# Substitutions in a minibinder against an SCP2 domain-containing protein

The target was an SCP2 domain-containing protein from Hyphomicrobiales.

Target sequence: MTPSPDATDDAVTRAFAGLPALLDEAPRLVARGRLLDCDCLIGPMARPFHAAIRAGRIVELAPSPVLMRSWRFSYRATPQAWSAYWQAEPKPGWHDLLALTKRGEAVLEGDLHPFMAHLQYFKDLLALPRQHFAAAVS

Starting 63-residue binder: SMYLEELYRLIENGDYKGLDAKFKEVVKVLSKEELFELFVDVAAKYPNPYIDEAGSEYMKLAQ

In silico complex, binder last:
């Protein structure tokens, strides 16, 4: 049984909302980002979150609308792309943040320096929901 | 680009010393935007934590 598009969007939104708690439980990942201070947009294409990252921790995560908030870069992807990315064994082309952009399923925009200078940190951060997501929506 | 094809060849051959040397070269000769586009293409084709970390270190040197 395939979940409805609205159910997928809701599950993806919930996964992002839980991201600060998941990151706080990953002290090695936090430590790898200790020199990273960055405001960014991350999330579903239509309703991203504004994340304030300080010393590798998400100190504030604000849901859309994100008007009047400044940010350095934005990484947004369709709910379907996030669902595929968070499978325990993602298919090739759906397994990597930059592969998603090449497929047209994600948009990376803005000042890309903090993202590319800390690429593996962001890949590991945005993969954190993989731990539980497939079990929650299968 | 000629740099992109050479980077792909170095990665596929497992020539990581050559890869490091090529990254050092491109940082000196490419603009910031050209470097980002190059690294995005490499990272998209060869998702690998070592390549990601190496490229990120060179992106930090690009100003």
């Amino acid at each position: 049984m395939t979940p409805s598009p609205d159910a997928t969007d809701d599950a993806v939104t919930r996964a992002f909302a839980g991201l600060p708690a998941l990151l706080d439980e990953a002290p090695r990942l936090v430590a790898r980002g200790r020199l990273l201070d960055c405001d960014c947009l991350i999330g579903p294409m239509a309703r991203p979150f504004h994340a304030a990252i300080r010393a590798g921790r998400i100190v504030e995560l604000a849901p859309s609308p994100v008007l009047m908030r400044s940010w350095r870069f934005s990484y947004r992807a369709t709910p379907q792309a996030w669902s595929a990315y968070w499978q325990a064994e993602p298919k090739p082309g759906w397994h990597d943040l930059l592969a998603l952009t090449k497929r047209g399923e994600a948009v990376l925009e803005g000042d890309l320096h903090p993202f590319m200078a800390h690429l593996q940190y962001f890949k590991d951060l945005l993969a954190l929901p993989r731990q539980h997501f497939a079990a929650a929506v299968s | 680009s000629m740099y992109l094809e050479e980077l792909y060849r170095l990665i596929e051959n497992g020539d990581y010393k050559g890869l490091d040397a090529k990254f050092k070269e491109v940082v000196k000769v490419l603009s910031k935007e050209e470097l980002f586009e190059l690294f995005v293409d490499v990272a998209a084709k060869y998702p690998n934590p070592y390549i990601d970390e190496a490229g990120s270190e060179y992106m930090k040197l690009a100003q």

All structures and binding effects described here were computed, and none was measured.

## V40M

V40M gave a large predicted improvement in binding. Val40, in binder helix 3, had touched only Met116 of the target, whereas methionine also reached Leu98 and Leu112. The longer, flexible side chain presumably filled this nonpolar patch more completely. Although binder Lys32 lost its contact with target His113, the variant became the parent, the design on which subsequent substitutions were made.

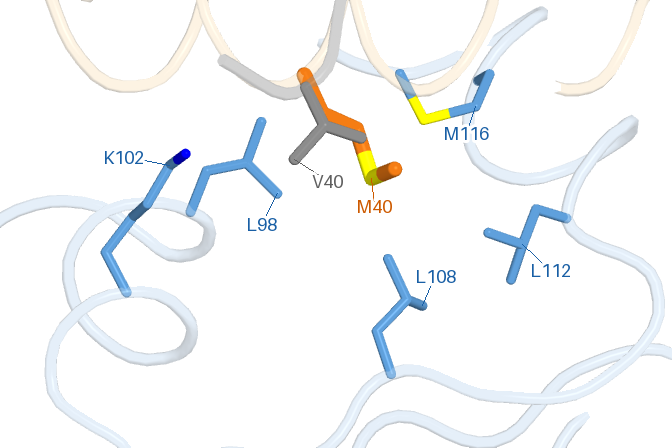
V40M beside target Leu98, Leu112 and Met116, with the old side chain in gray, the new one in orange and target residues in blue. Each close-up shows one of several predicted models, with close polar atoms joined by dashes; the description keeps to bonds found in a majority of the models.

## P49K and D52S

In models of the complex, the P49K/D52S variant bound less favorably than the parent. Both positions lie in binder helix 4. Lys49 kept proline's contact with target Gln120 but placed a positive charge near target Arg32. Ser52 exchanged aspartate's salt bridge with target Lys123 for hydrogen bonds to Gln120 and Lys123. Either the repulsion or the lost ion pair could have contributed, and the parent was retained.

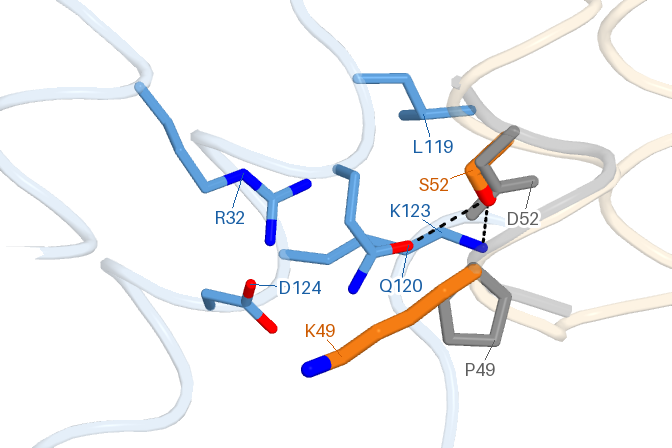
P49K and D52S with target Arg32, Leu119, Gln120 and Lys123.

## N48S and K60L

N48S with K60L was predicted to be strongly affinity-reducing. Binder Asn48, in the loop before helix 4, had no steady target contact, and serine only grazed target Gln120. In helix 4, Leu60 rested against target Ala117, as lysine had. Binder residues 52, 56 and 59 even gained interactions, so the contacts did not explain the decline. Neither substitution was kept.

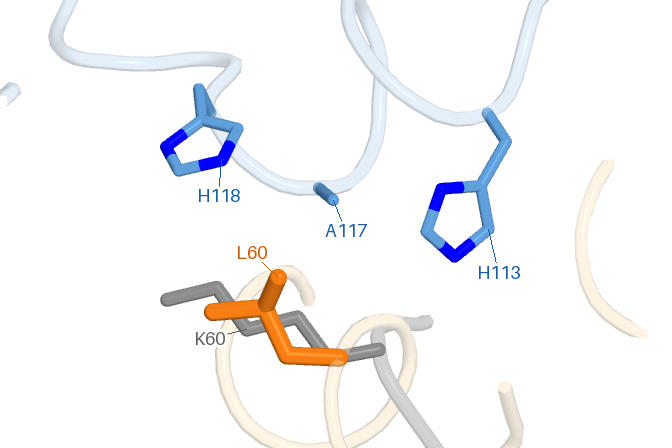
K60L near target His113, Ala117 and His118.

## L7M

L7M was predicted to give better binding. Position 7 lies in binder helix 1, where neither leucine nor methionine made steady contact with the target. The only interface change was that binder Phe39 lost touch with target Met116, which offered no explanation. An indirect effect through the binder's own packing was possible. The variant, carrying L7M and V40M, became the parent.

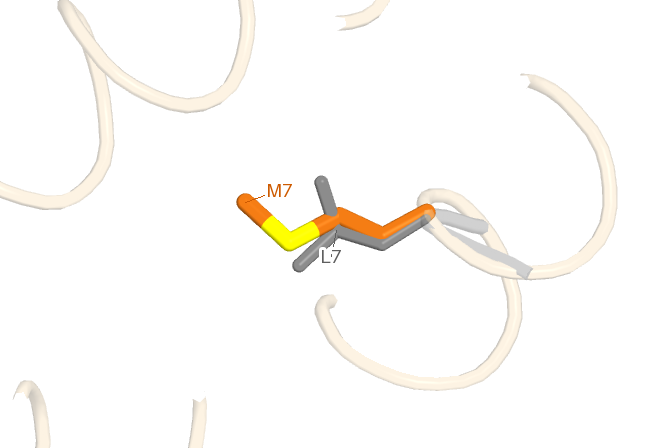
L7M, with no target residue close enough to be drawn.

## D52K and M59F

The D52K/M59F variant was expected to associate far less readily than the parent, and it could not be placed reliably on the target. In the parent's helix 4, Asp52 paired with target Lys123, while Met59 lay against target Met116 and made a backbone hydrogen bond to His113. Lysine would bring like charges together, and a rigid ring might fit poorly in place of methionine, but the two effects were not separated. The variant was discarded.

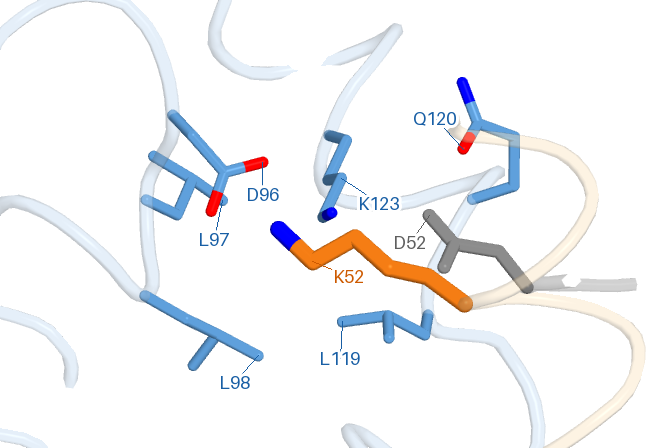
D52K laid onto the parent's pose, near target Leu119, Gln120 and Lys123.

## D52S

Introduced alone, D52S compromised the predicted affinity. Serine preserved the contacts with target Leu119 and Gln120 and hydrogen-bonded to Gln120 and Lys123, while binder Phe39 regained target Met116. In this background, those interactions apparently did not make up for the lost salt bridge to Lys123. Asp52 was retained.

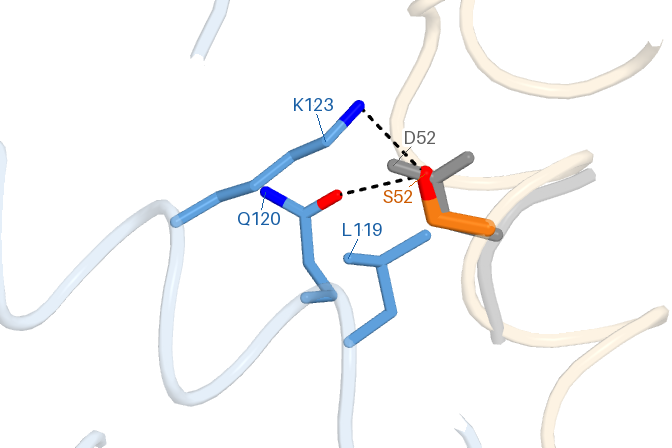
D52S with target Leu119, Gln120 and Lys123.

## M40F and A43M

Together, M40F and A43M caused a large predicted impairment. In binder helix 3, Phe40 kept target Leu98 and Met116, gave up Leu112, and reached Lys102 and Leu108. Met43 settled against target Leu119, one of several residues that alanine had only brushed, while binder Phe39 lost its contact with that leucine. Two enlarged side chains may have crowded this face of the helix, although neither could be blamed individually. The parent was unchanged.

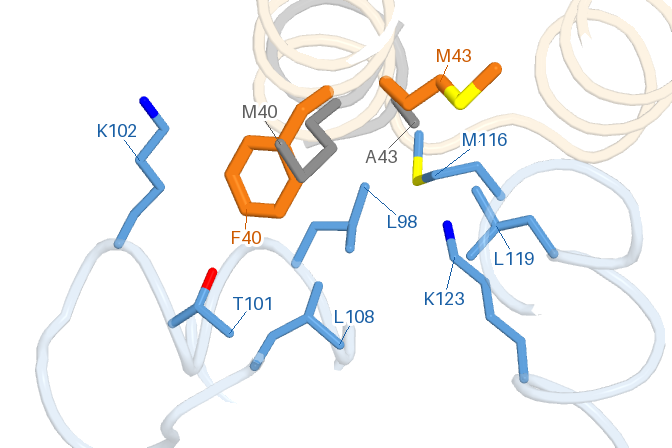
M40F and A43M among target Leu98, Lys102, Leu108, Met116 and Leu119.

## P49K

In the models, the P49K variant bound far less favorably than the parent and had no dependable binding geometry. Binder Pro49 had rested against target Gln120. Proline suits the first turn of a helix and may have steadied the start of helix 4, and the earlier double variant suggested that lysine could be repelled by target Arg32. That variant had fared less badly against its own parent, however, so the size of this loss remained unexplained. Pro49 was kept.

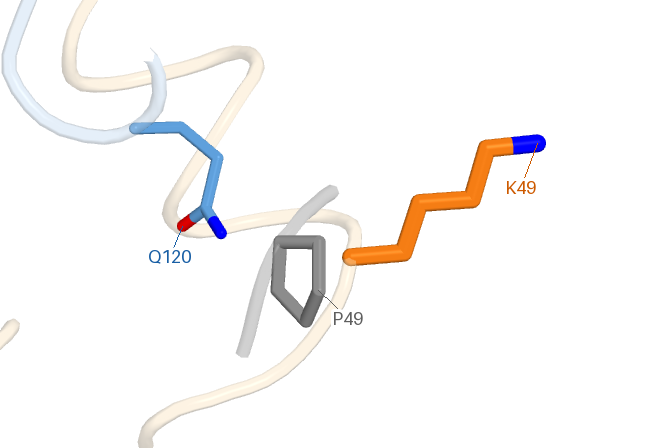
P49K laid onto the parent's pose, beside target Gln120.

## F39V

F39V was computed to be strongly affinity-reducing, and the position of the variant on the target was uncertain. Phe39, in binder helix 3, had lain against target Leu119. Valine is also hydrophobic but is much shorter, and it probably could not span the same gap. The substitution was dropped.

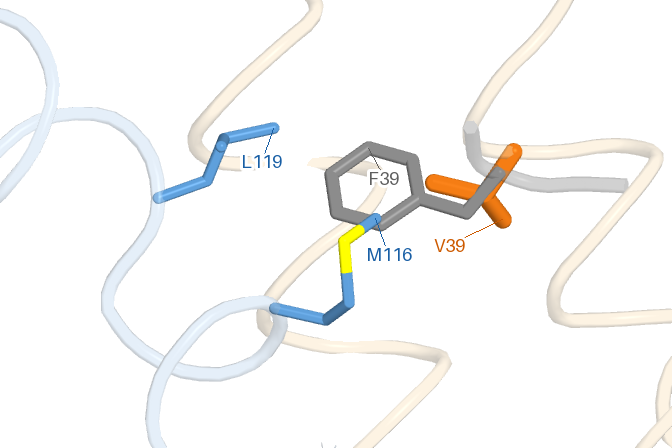
F39V near target Met116 and Leu119.

## F36E and N48D

F36E with N48D was predicted to bind better than the parent. Phe36, in binder helix 3, had touched target Leu112, His113 and Met116. Glutamate kept only Leu112 and sat near the like charge of target Asp111, while binder loop residue 48 still made no steady contact.

Elsewhere, binder Lys32 regained target His113, Phe39 regained target Met116, and Met40 shifted from target Leu112 to Leu108. This repacking may have helped, but the contacts at the substituted positions did not explain the gain, and neither substitution was tested alone. Both were carried forward with L7M and V40M as the new parent.

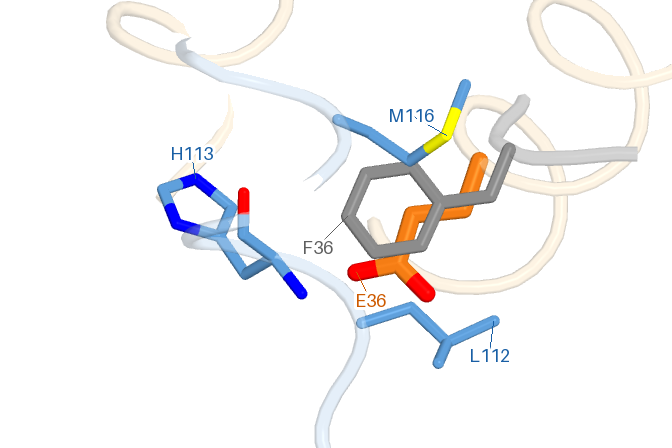
F36E with target Leu112, His113 and Met116.

## F39L and S56G

The F39L/S56G variant was predicted to associate far less readily than the parent. Binder Phe39 had covered target Met116 and Leu119, whereas leucine only skimmed Met116. Ser56, in binder helix 4, had hydrogen-bonded to the target backbone at those same two residues and touched Ala117. Glycine, which has no hydroxyl and tends to destabilize helices, made only glancing contact. New contacts with target His113 and His118 elsewhere apparently did not compensate, and the pair was rejected.

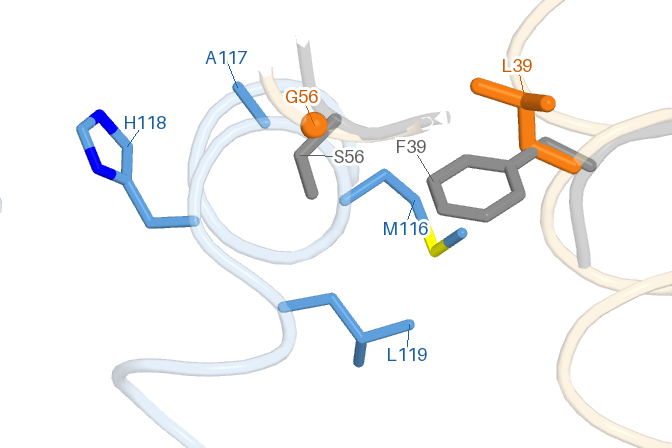
F39L and S56G with target Met116, Ala117, His118 and Leu119.

## D52Q

Introduced into the binder, D52Q severely compromised the predicted affinity, and no reliable arrangement of the complex emerged. Aspartate had touched target Leu119 and paired with Lys123. Glutamine is both neutral and longer. Because neutral serine had cost less in the previous background, the extra length may have mattered as well as the missing charge. Asp52 stayed.

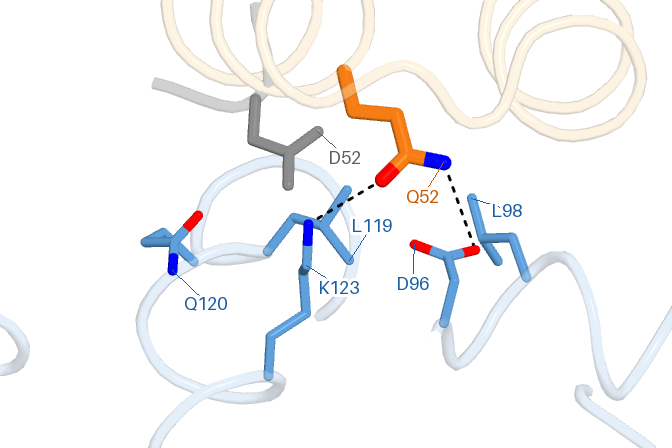
D52Q laid onto the parent's pose, near target Leu119, Gln120 and Lys123.

## P49T and D52N

P49T with D52N was a predicted impairment. Binder Thr49 touched target Gln120, as proline had. Asn52 contacted target Leu119, Gln120 and Lys123 and hydrogen-bonded to Gln120, but could not form the salt bridge. The decline might have reflected that loss, the removal of proline's backbone constraint, or both. The parent was retained.

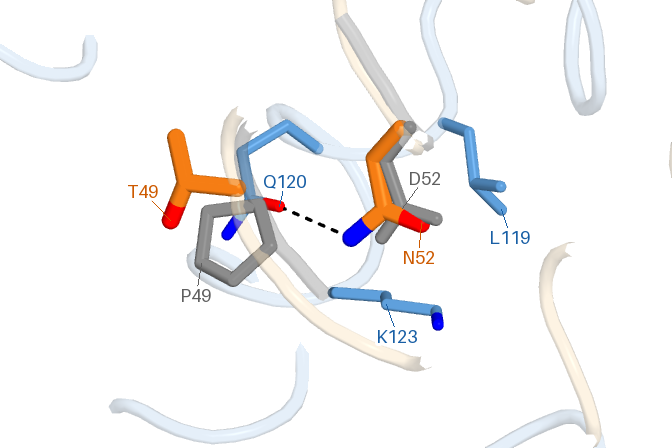
P49T and D52N with target Leu119, Gln120 and Lys123.

## F39V

Modelled in the current background, the F39V variant again bound far less favorably than the parent. This time the contacts could be read: valine touched target Met116 but no longer reached Leu119, and binder Glu53 lost its salt bridge to target Arg32. Binder Ser56 and Met59 each gained an interaction, but the result still pointed to a need for a large side chain at position 39. Phe39 was kept.

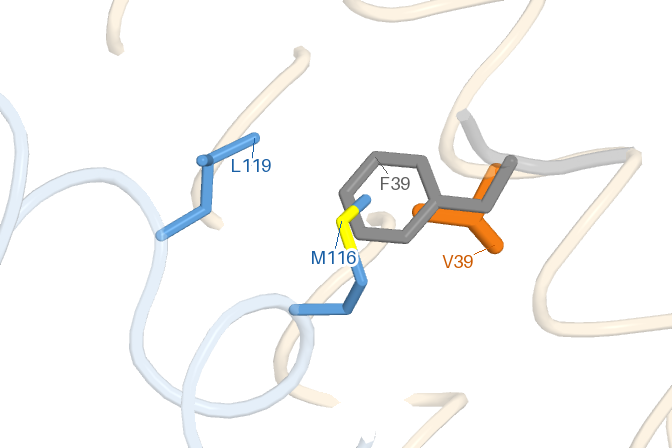
F39V beside target Met116 and Leu119.

## S56A

S56A was predicted to be strongly affinity-reducing. Alanine kept the contact with target Ala117 but lost the hydrogen bonds to the backbone of Met116 and Leu119, and binder Met40 lost target Leu108. Since alanine is well suited to helices and differs from serine only by the hydroxyl, those hydrogen bonds were the likely source of serine's advantage. The variant was not pursued.

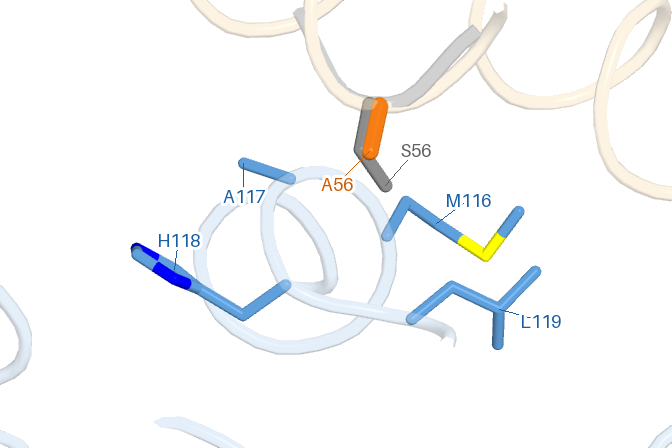
S56A with target Met116, Ala117, His118 and Leu119.

## I51V

I51V left the predicted binding about the same. Neither side chain at this position in binder helix 4 touched the target steadily, so the removal of one carbon was presumably easy to accommodate. Binder Glu53 lost its contact with target Gln120 at no evident cost. The parent was retained.

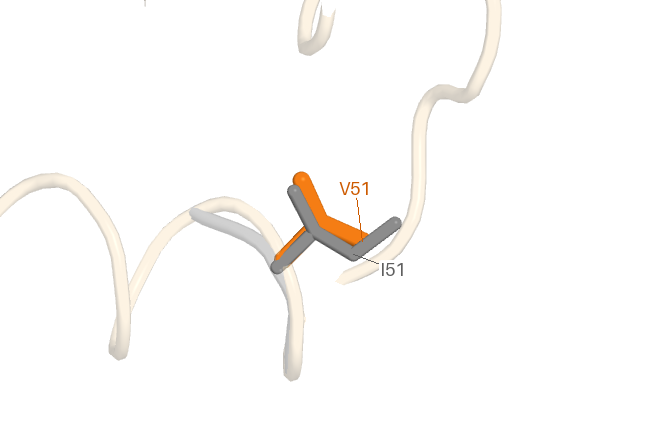
I51V, with no target residue close enough to be drawn.

## D52S

In the current background, the D52S variant was expected to associate about as readily as the parent. Serine again replaced the salt bridge with hydrogen bonds to target Gln120 and Lys123, and it kept Leu119. It also lay against Gln120, which aspartate no longer did in this parent, perhaps making the exchange more even than before. The salt bridge therefore appeared replaceable in some contexts, but with no gain, Asp52 was kept.

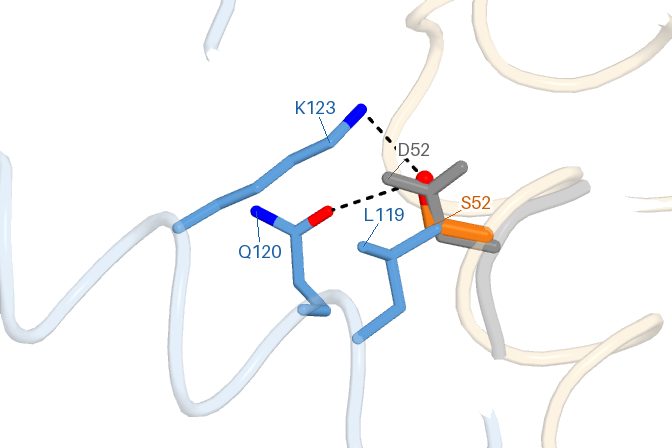
D52S near target Leu119, Gln120 and Lys123.

## F39M

F39M gave a predicted affinity that was severely compromised. Methionine lost target Leu119 and only brushed Met116. Binder Met40, Ala44 and Pro47 also lost contact with target Leu108, Leu98 and Asp96, respectively. A long, flexible chain apparently could not replace the broad aromatic ring, which may have helped to seat helix 3 and the following loop. The substitution was dropped.

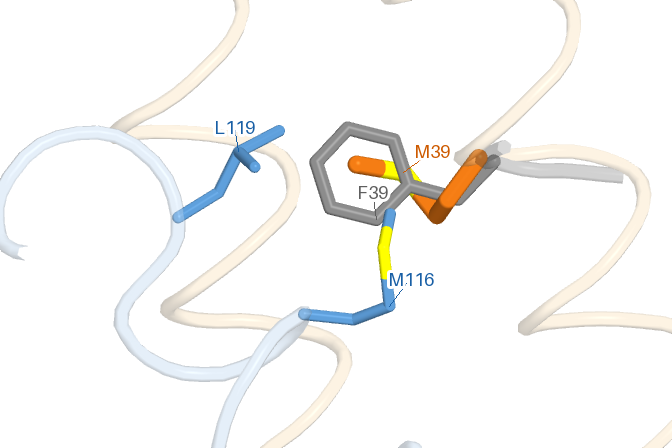
F39M with target Met116 and Leu119.

## A43V

A43V was a predicted impairment. Alanine, in binder helix 3, had lightly touched target Asp96, Leu98 and Leu119. Valine made fuller contact with both leucines, but neighboring binder Ala44 lost Leu98. As with the variant containing Met43, added bulk may have displaced an existing contact, and branched valine is also less suited to a helix. Ala43 was retained.

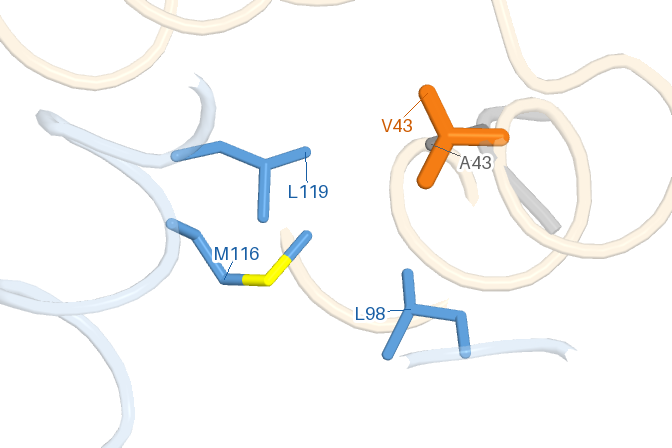
A43V with target Leu98, Met116 and Leu119.

## Final design

The best design carried L7M, F36E, V40M and N48D. It was predicted to bind far better than the starting binder, and its interface was modelled with confidence.

Final sequence: SMYLEEMYRLIENGDYKGLDAKFKEVVKVLSKEELEELFMDVAAKYPDPYIDEAGSEYMKLAQ

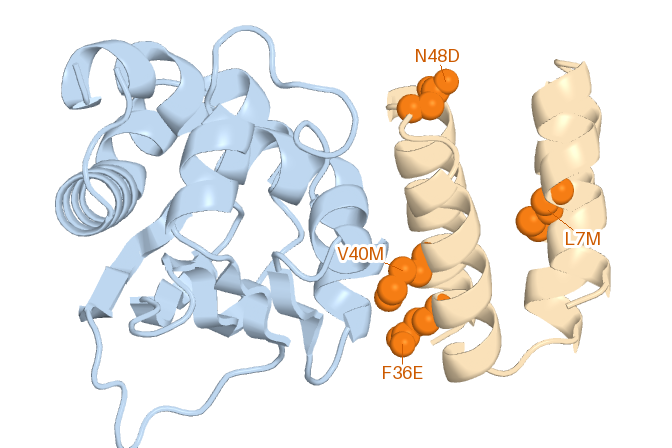
The final complex, with the target in pale blue, the binder in pale orange and side chains that differ from the start as orange spheres.

## What the predictions favored

On binder helix 3, the predictions favored phenylalanine at 39, against target Met116 and Leu119, and methionine at 40, reaching target Leu98, Leu108 and Met116. Small alanines at 43 and 44 completed this face, although position 44 was never varied. Met7 and the Glu36/Asp48 pair were also favored, for reasons the contacts left unclear.

On helix 4, the predictions favored serine at 56 for hydrogen bonding to the target backbone, proline at 49 beside target Gln120, and aspartate at 52 opposite target Lys123. Serine matched that aspartate only in the final background. Binder Glu53 paired with target Arg32, and binder Met59 and Lys60 lay against target Ala117, but none of these three was tested individually.

The changes to avoid, according to the models, were replacing the ring at 39 with an aliphatic chain, removing the hydroxyl at 56, enlarging residue 43, and placing lysine at 49 or a long side chain at 52, near the target's positive charges.